User: The target is ferrous iron transport protein A from Actinomycetes: MGLWLGKPMRHTLQCMDADASTLAALPVGSRAVIETPLLDRARVRRLAELGLRAGTEVLVLHRTAGGGRVIAVQDARIALDRSTLRALPARSLPVGPA
The starting antibody Fv is: VH: EVQLQQSGPELVQPGASVKISCKTSGYDFTKELMHWVKQSHGKSLEWIGGIDPFTGETSYKQSFKDKATLTVDKSSSTAYMELNSLTSEDSAVYYCATDSQKYWGQGTLVTVSA VL: DILLTQSPAILSVSPGERVSFSCRASQSVGYALHWFQQRINGSPRLLIEYGSRSASGIPSRFSGSGSGTDFTLTINSVESEDIADYYCQQSYNDIWTFGSGTKLEIK

Backbone model:
């Protein structure tokens, strides 16, 4: 995927499908289902060992300095830096019944 | 143990400025945003603004943009809020709090004399 | 701008009663709604975060529910030490908004 090969007009590829946005773009308090991280295989395996694999439901918690976030996976809390959040495709889920 | 220790009470004259400190310990200061909150006597809490201690980026509630200035000193793990051009409406207790909402300072009473 | 409306302004109860505090947001905040207790002369104390998650060390009689726009804090059996002001707070849009509070009194 050569989306950033020096072509700024490819900014639309970062937003070409609103449903395919990353965890980095979701507001605090959002529920989402993540997809396979867009990282090397070792990093993907490391995240999967923490419970972050395709199909995992997460809750976006408070921010951390430098653009990171804490997320919840059931009862576990995981701090992710900005670069990792931008590499986690996610589909937001609707909130429960009002 | 996480602690947010605020500077002591201030009694100031109208038109003056005051700088309140919030010294932190027990966590990595550069990992969490710091927020400041105002509470006038008998009133609800009002968010003033927040600061990212890693980047220095600030955000303010619109009504406080010309009133408050947020800064940090990473070397001392201390956040600061300066309030300028004080009036009696600025008399309140001011709190610092982490972005997780879990840790709050003890509050700093600012009294602007009549 | 997200407005939080708390109701009622005052709850007067007897010890042991179940009470509920209401917070309504003017637009959806997802799960980014939190509840605080503030006793006289005290700092705010986090009770419930993200709608329903209990903060560390909070007695089990406190519970939270809701998402989106309608949120409830419940004390299932009020104790005398629960006399305080209770605030909801949202963090959804990278700013904080607080409700006006509900005062809990003993009859």
């Amino acid at each position: 995927m050569g989306l950033w090969l020096g072509k700024p007009m490819r900014h639309t590829l970062q937003c070409m499908d609103a449903d395919a946005s990353t965890l980095a773009a979701l507001p605090v308090g959002s529920r989402a289902v993540i997809e396979t991280p867009l990282l090397d295989r070792a990093r993907v395996r490391r995240l999967a060992e923490l419970g972050l694999r395709a199909g995992t439901e997460v809750l976006v918690l408070h921010r951390t300095a430098g653009g990171g976030r804490v997320i919840a996976v059931q009862d576990a809390r995981i701090a992710l830096d900005r670069s990792t959040l931008r590499a986690l495709p996610a589909r937001s889920l609707p909130v429960g019944p009002a | 143990e996480v602690q947010l220790q605020q500077s002591g009470p201030e009694l100031v004259q109208p038109g003056a400025s005051v700088k309140i400190s919030c010294k932190t310990s027990g966590y990595d200061f550069t990992k969490e945003l710091m927020h400041w909150v105002k509470q006038s006597h008998g009133k609800s809490l009002e968010w003033i603004g927040g600061i990212d201690p890693f980047t220095g980026e600030t955000s303010y509630k619109q009504s406080f943009k010309d009133k408050a200035t947020l800064t940090v000193d990473k070397s001392s793990s201390t956040a600061y809020m300066e309030l300028n051009s004080l009036t009696s409406e600025d008399s309140a207790v001011y709190y610092c709090a982490t972005d997780s909402q879990k840790y709050w300072g003890q509050g700093t009473l600012v009294t602007v004399s009549a | 701008d997200i407005l939080l409306t708390q109701s009622p302004a005052i709850l007067s109860v007897s010890p042991g009663e179940r009470v509920s505090f209401s917070c309504r947001a003017s637009q959806s905040v997802g799960y980014a709604l939190h509840w605080f207790q503030q006793r006289i002369n005290g700092s705010p104390r986090l009770l419930i975060e993200y709608g329903s998650r209990s903060a560390s060390g909070i007695p089990s009689r406190f519970s939270g529910s809701g998402s989106g726009t309608d949120f409830t804090l419940t004390i299932n059996s009020v104790e005398s030490e629960d006399i305080a002001d209770y605030y909801c707070q949202q963090s959804y849009n990278d700013i904080w908004t607080f409700g006006s509070g509900t005062k809990l009194e003993i009859k």
How does it sit?

Expert: All structures and outcomes here are computed predictions, with no assay behind them. Numbering runs sequentially along each chain. The heavy chain lies against target H62 through G66. The light chain covers target P27 through R31, plus L59 and L61. Heavy D99 and light D94 form salt bridges with target R63, and light E49 with target R77.

User: Determine whether the light S28G, light Y92R mutant retains, exceeds or falls short of the starting design's predicted binding.

Expert: It exceeds it and becomes the parent sequence. Light S28 only grazes target V95, so glycine gives up little. Light R92 keeps tyrosine's contact with target P27 and adds hydrogen bonds to target S30 and the V28 backbone. These plausibly help, though the substitutions arrive together.

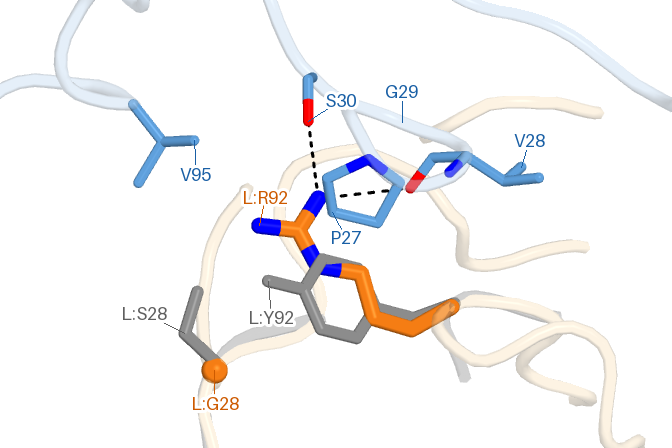
Light Y92R and S28G near target P27, V28, S30 and V95, with old side chains gray, new ones orange and target residues blue. Each close-up shows one of several predicted models, with close polar atoms joined by dashes; only those that persist from model to model count as bonds in the text.

User: Does light Y50F show enhanced predicted affinity over the parent sequence?

Expert: No, diminished. Light Y50 rests on target L59 and L61 and hydrogen-bonds to the target H62 backbone. Phenylalanine packs against target V28, G29 and L61, but lacks the hydroxyl for that bond, a likely cause of the decline.

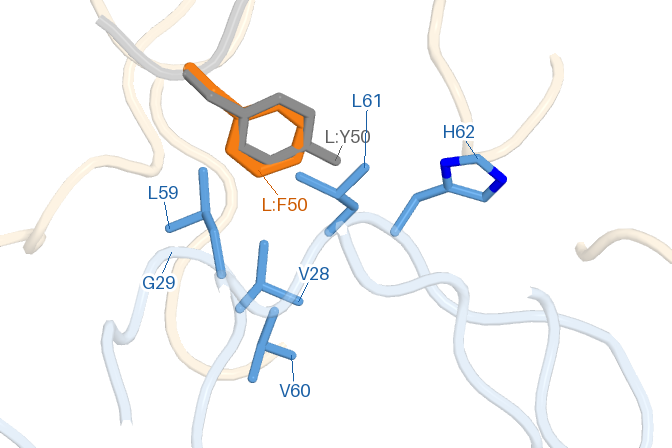
Light Y50F with target V28, G29, L59, L61 and H62.

User: Should I expect heavy L33N with light R92L to boost binding?

Expert: No, expect a steep decline, with no reliable placement on the target. Heavy L33 normally lies against target R63 and T64. Asparagine offers less nonpolar surface, and leucine cannot make light R92's hydrogen bonds. Either could matter.

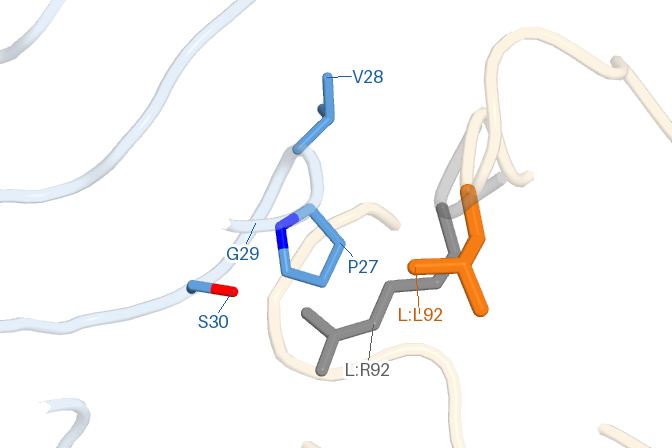
Light R92L with target P27 through S30.

User: Does heavy D52E with light Y50F retain, exceed or fall short of the parent's modelled binding?

Expert: It falls far short. The bond to target H62 goes again. Heavy E52 keeps aspartate's contacts with target A65 and G66, but heavy P53 and F54 leave A65. The drop exceeds that of Y50F alone, suggesting the longer side chain fits poorly.

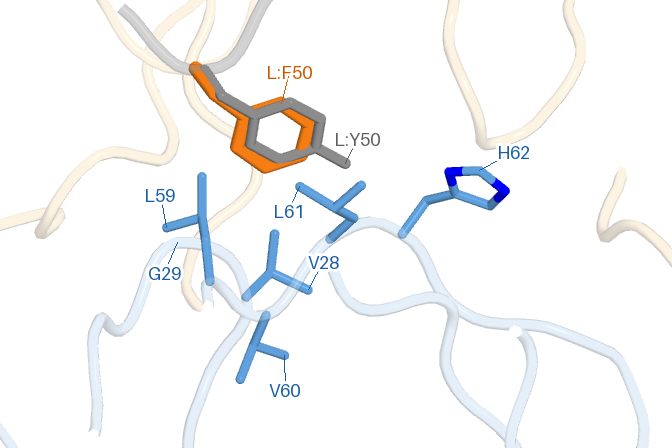
Light Y50F beside target V28, L59, L61 and H62.

User: Does light G30A enhance predicted affinity?

Expert: Yes, and it joins the parent sequence. Both residues merely brush target G29 and V95, so contacts don't explain the gain. Alanine may steady the loop carrying light Y31.

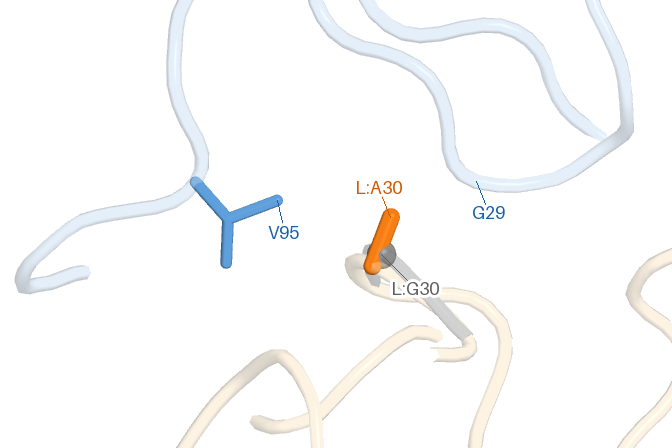
Light G30A with target G29 and V95.

User: Should I expect a boost from heavy T30P with heavy D52Q?

Expert: No, expect a decline. Heavy position 30 skims target A65 either way. Heavy Q52 stays against A65 but loses the hydrogen bond to the target G66 backbone, and heavy L33 leaves target T64. The lost bond may be responsible, or proline may strain its loop.

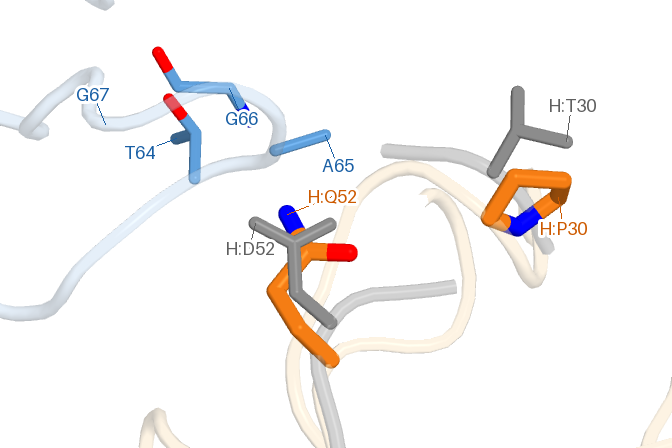
Heavy D52Q and T30P with target T64 through G67.

User: Determine how light Y31G with light R53H compares with the parent in predicted binding.

Expert: It falls far short, and no dependable binding arrangement emerges. Glycine removes light Y31's ring from target G29, R31 and L59. Histidine replaces light R53, which touches target L59 and bonds to the Q74 backbone. Losing the ring seems costly, but its share is unclear.

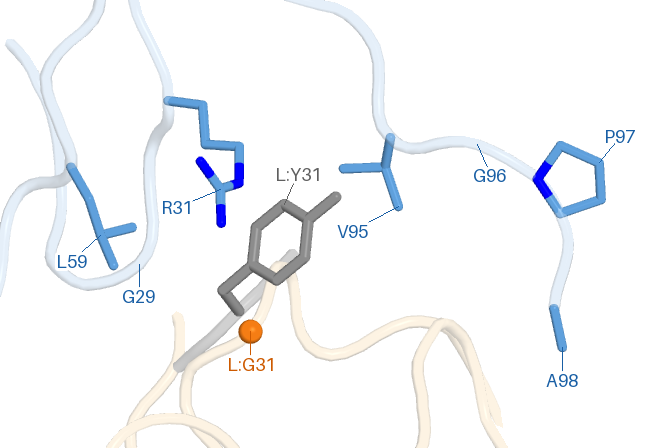
Light Y31G with target G29, R31, L59 and G96.

User: Does light A32G with light Y50F show enhanced modelled affinity?

Expert: No, greatly diminished. Glycine removes the methyl that light A32 sets against target V28, while phenylalanine again forfeits the bond to target H62. The losses may compound, despite new heavy-chain contacts with target R63.

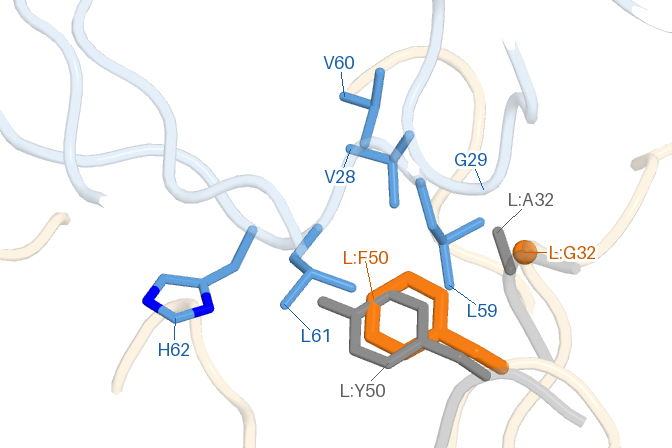
Light Y50F and A32G with target V28, L59, L61 and H62.

User: Should I expect heavy P53A with heavy D99L to boost binding?

Expert: Yes, a boost is likely, and both enter the parent sequence. Heavy A53 gives up proline's contact with target A65. Heavy L99 loses the salt bridge and backbone bond to target R63, only grazing H62. Meanwhile, heavy E32 gains a hydrogen bond to target H62. That bond, or no longer having to strip water from an aspartate, might outweigh the losses.

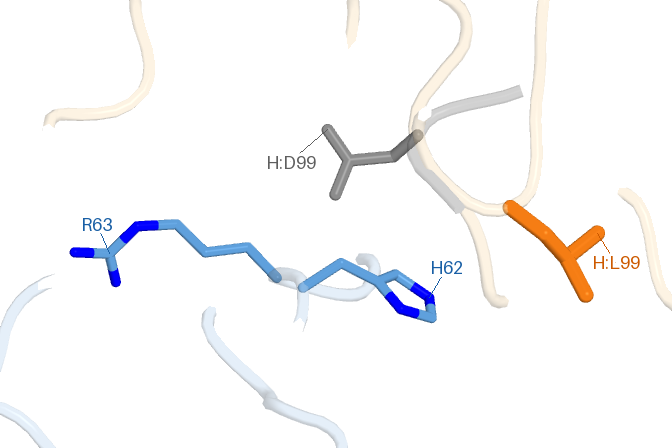
Heavy D99L with target H62 and R63.

User: Does heavy K31V with light R92L retain the new parent's predicted binding?

Expert: It falls far short, and the antibody docks differently. Heavy V31 lacks the backbone pairing that K31 makes with target A65. Light L92 meets target L38, abandoning P27, V28 and S30. Losing either anchor could explain the move.

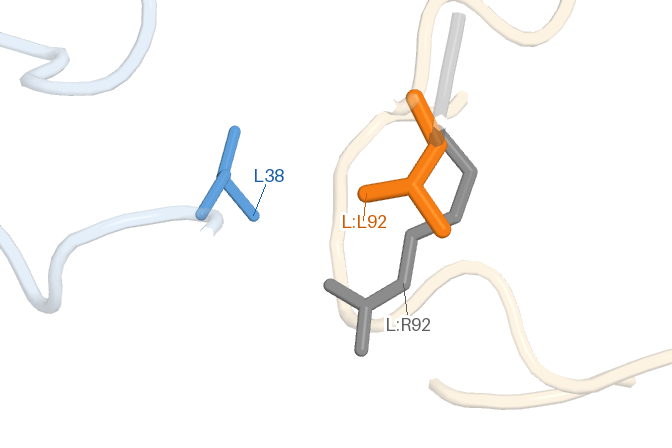
Light R92L with target L38, the old binder laid onto the new pose.

User: Does light Y31F enhance predicted affinity?

Expert: No, it is comparable, so the parent stays. Phenylalanine loses a hydrogen bond to target R31 but keeps the backbone pairing with target G29 and the packing on G29, R31 and L59, adding V95. Here the ring appears to matter more than the hydroxyl.

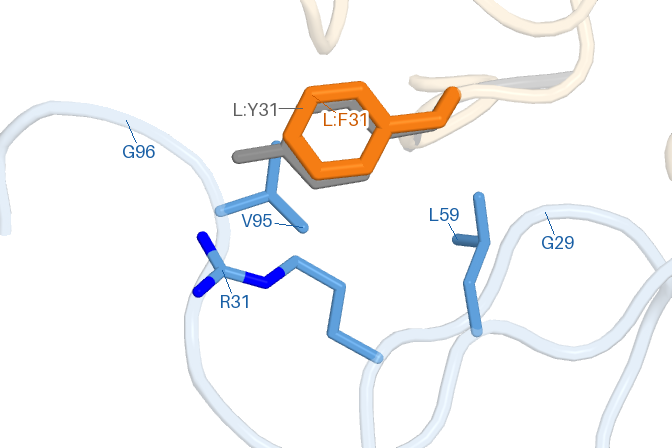
Light Y31F with target G29, R31, L59 and V95.

User: Should I expect a boost from heavy S100W with light D94I?

Expert: No, expect a sharp decline, with the antibody's position left uncertain. Tryptophan may be too bulky where heavy S100 meets target H62, and isoleucine cannot replace light D94's salt bridge to target R63.

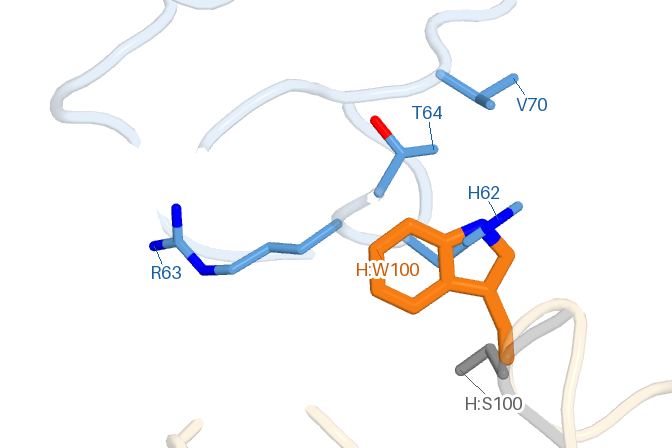
Heavy S100W with target H62, R63 and T64, the mutant laid onto the earlier design's pose.

User: Determine whether light A32L with light R92A retains, exceeds or falls short of the parent's modelled binding.

Expert: It falls far short, and the antibody shifts. Light L32 reaches beyond target V28 to G29 and L61, while light Y31 loses its hold on target G29. Light A92 sheds arginine's hydrogen bonds. Crowding and lost anchoring are both plausible.

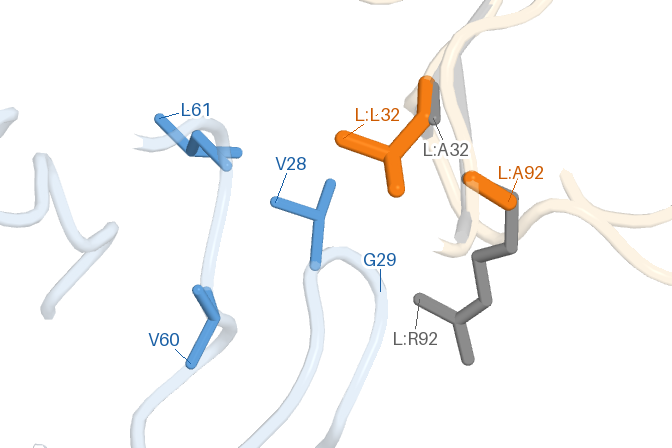
Light A32L and R92A with target V28, G29 and L61, the old binder laid onto the new pose.

User: Does heavy L99G with light N93L show enhanced predicted affinity?

Expert: No, comparable, so neither is kept. Heavy G99 skims target H62 much as leucine does, suggesting little need for bulk there. Light L93 adds a contact with target P27 that asparagine lacks, without evident net benefit.

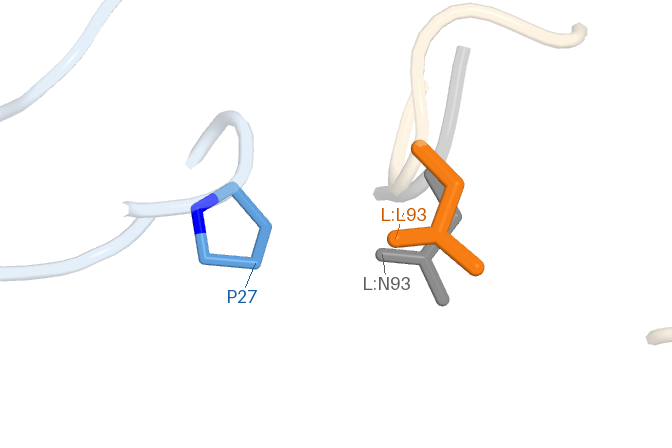
Light N93L with target P27.

User: Should I expect heavy E32D with heavy F54V to boost binding?

Expert: No, expect a decline. Heavy D32 loses the hydrogen bond to target H62, probably because it is shorter. Heavy V54 sits closer against target A65 and G66 than phenylalanine does, yet the pair still loses ground.

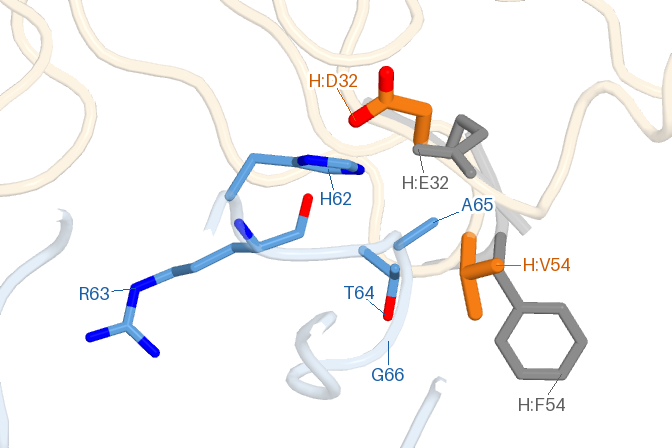
Heavy E32D and F54V with target H62, A65 and G66.

User: Does heavy E32Y with light R92Y retain, exceed or fall short of the parent's predicted binding?

Expert: It falls short. Heavy Y32 lies against target H62 and T64 without glutamate's hydrogen bond. Light Y92 keeps target P27 but loses the bonds to V28 and S30. Packing seems a poor replacement for these polar contacts, though the two effects are not separated.

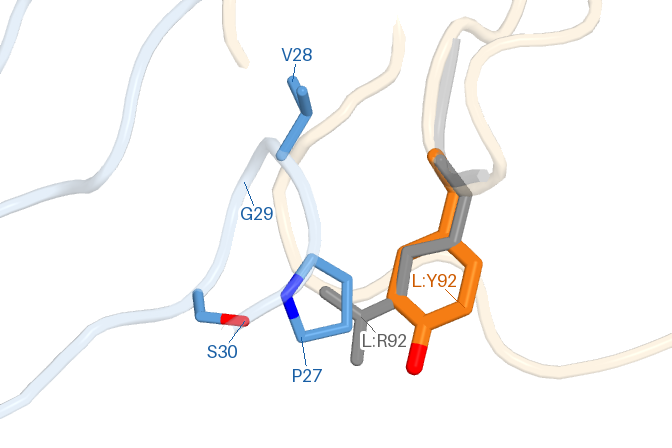
Light R92Y with target P27, V28 and S30.

User: Does light Y50T enhance modelled affinity?

Expert: No, it is greatly diminished. Threonine touches target L61 but loses L59 and the H62 bond, and light R53 lets go of target L59 and Q74. Phenylalanine lacks the hydroxyl and threonine the reach, so this site apparently needs both.

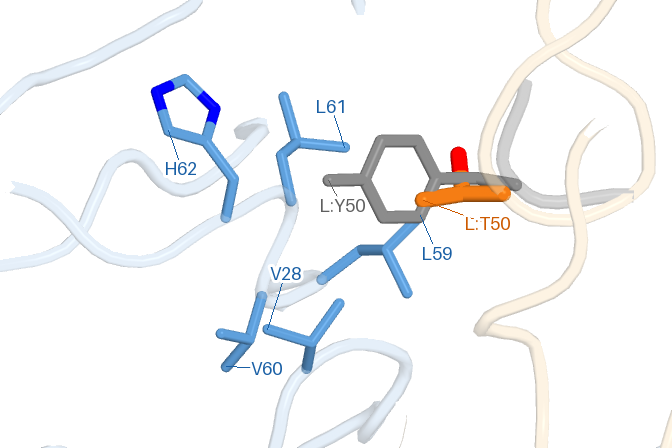
Light Y50T with target L59, L61 and H62.

User: Which design is best overall, and what does this target want?

Expert: The best carries light S28G, G30A and Y92R with heavy P53A and D99L. Its predicted binding is far better than the start's, and its interface is modelled with confidence: VH: EVQLQQSGPELVQPGASVKISCKTSGYDFTKELMHWVKQSHGKSLEWIGGIDAFTGETSYKQSFKDKATLTVDKSSSTAYMELNSLTSEDSAVYYCATLSQKYWGQGTLVTVSA VL: DILLTQSPAILSVSPGERVSFSCRASQGVAYALHWFQQRINGSPRLLIEYGSRSASGIPSRFSGSGSGTDFTLTINSVESEDIADYYCQQSRNDIWTFGSGTKLEIK

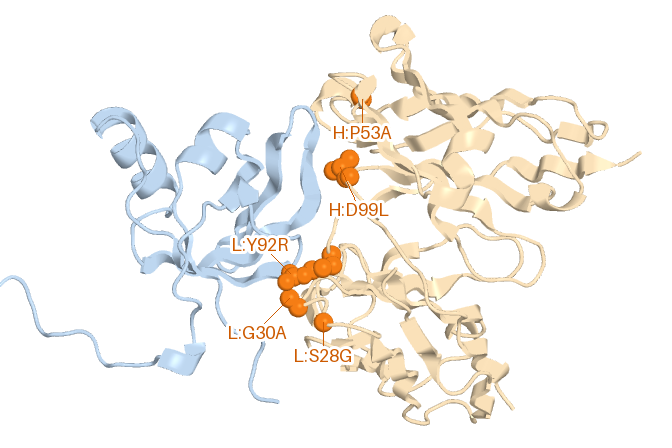
The whole final complex, target pale blue and binder pale orange, with side chains that differ from the start as orange spheres.

The predictions favor aromatic rings around target L59, together with hydrogen bonds to exposed target backbone. The single substitutions give the clearest evidence: light 50 wants tyrosine, reaching target H62, light 31 accepts tyrosine or phenylalanine, and light 30 prefers alanine to glycine.

Paired substitutions suggest, less firmly, arginine at light 92 for target V28 and S30, alanine at light 32 against V28, and aspartate at light 94 for R63. On the heavy chain, they favor glutamate at 32 for target H62, leucine at 33 against T64, aspartate at 52 for G66, and keeping K31's backbone pairing with A65. Heavy 99 needs no acid.

The predictions argue against removing light 50's hydroxyl or ring and, more tentatively, against stripping light 31's ring, lengthening heavy 52, or adding bulk at light 32 or heavy 100.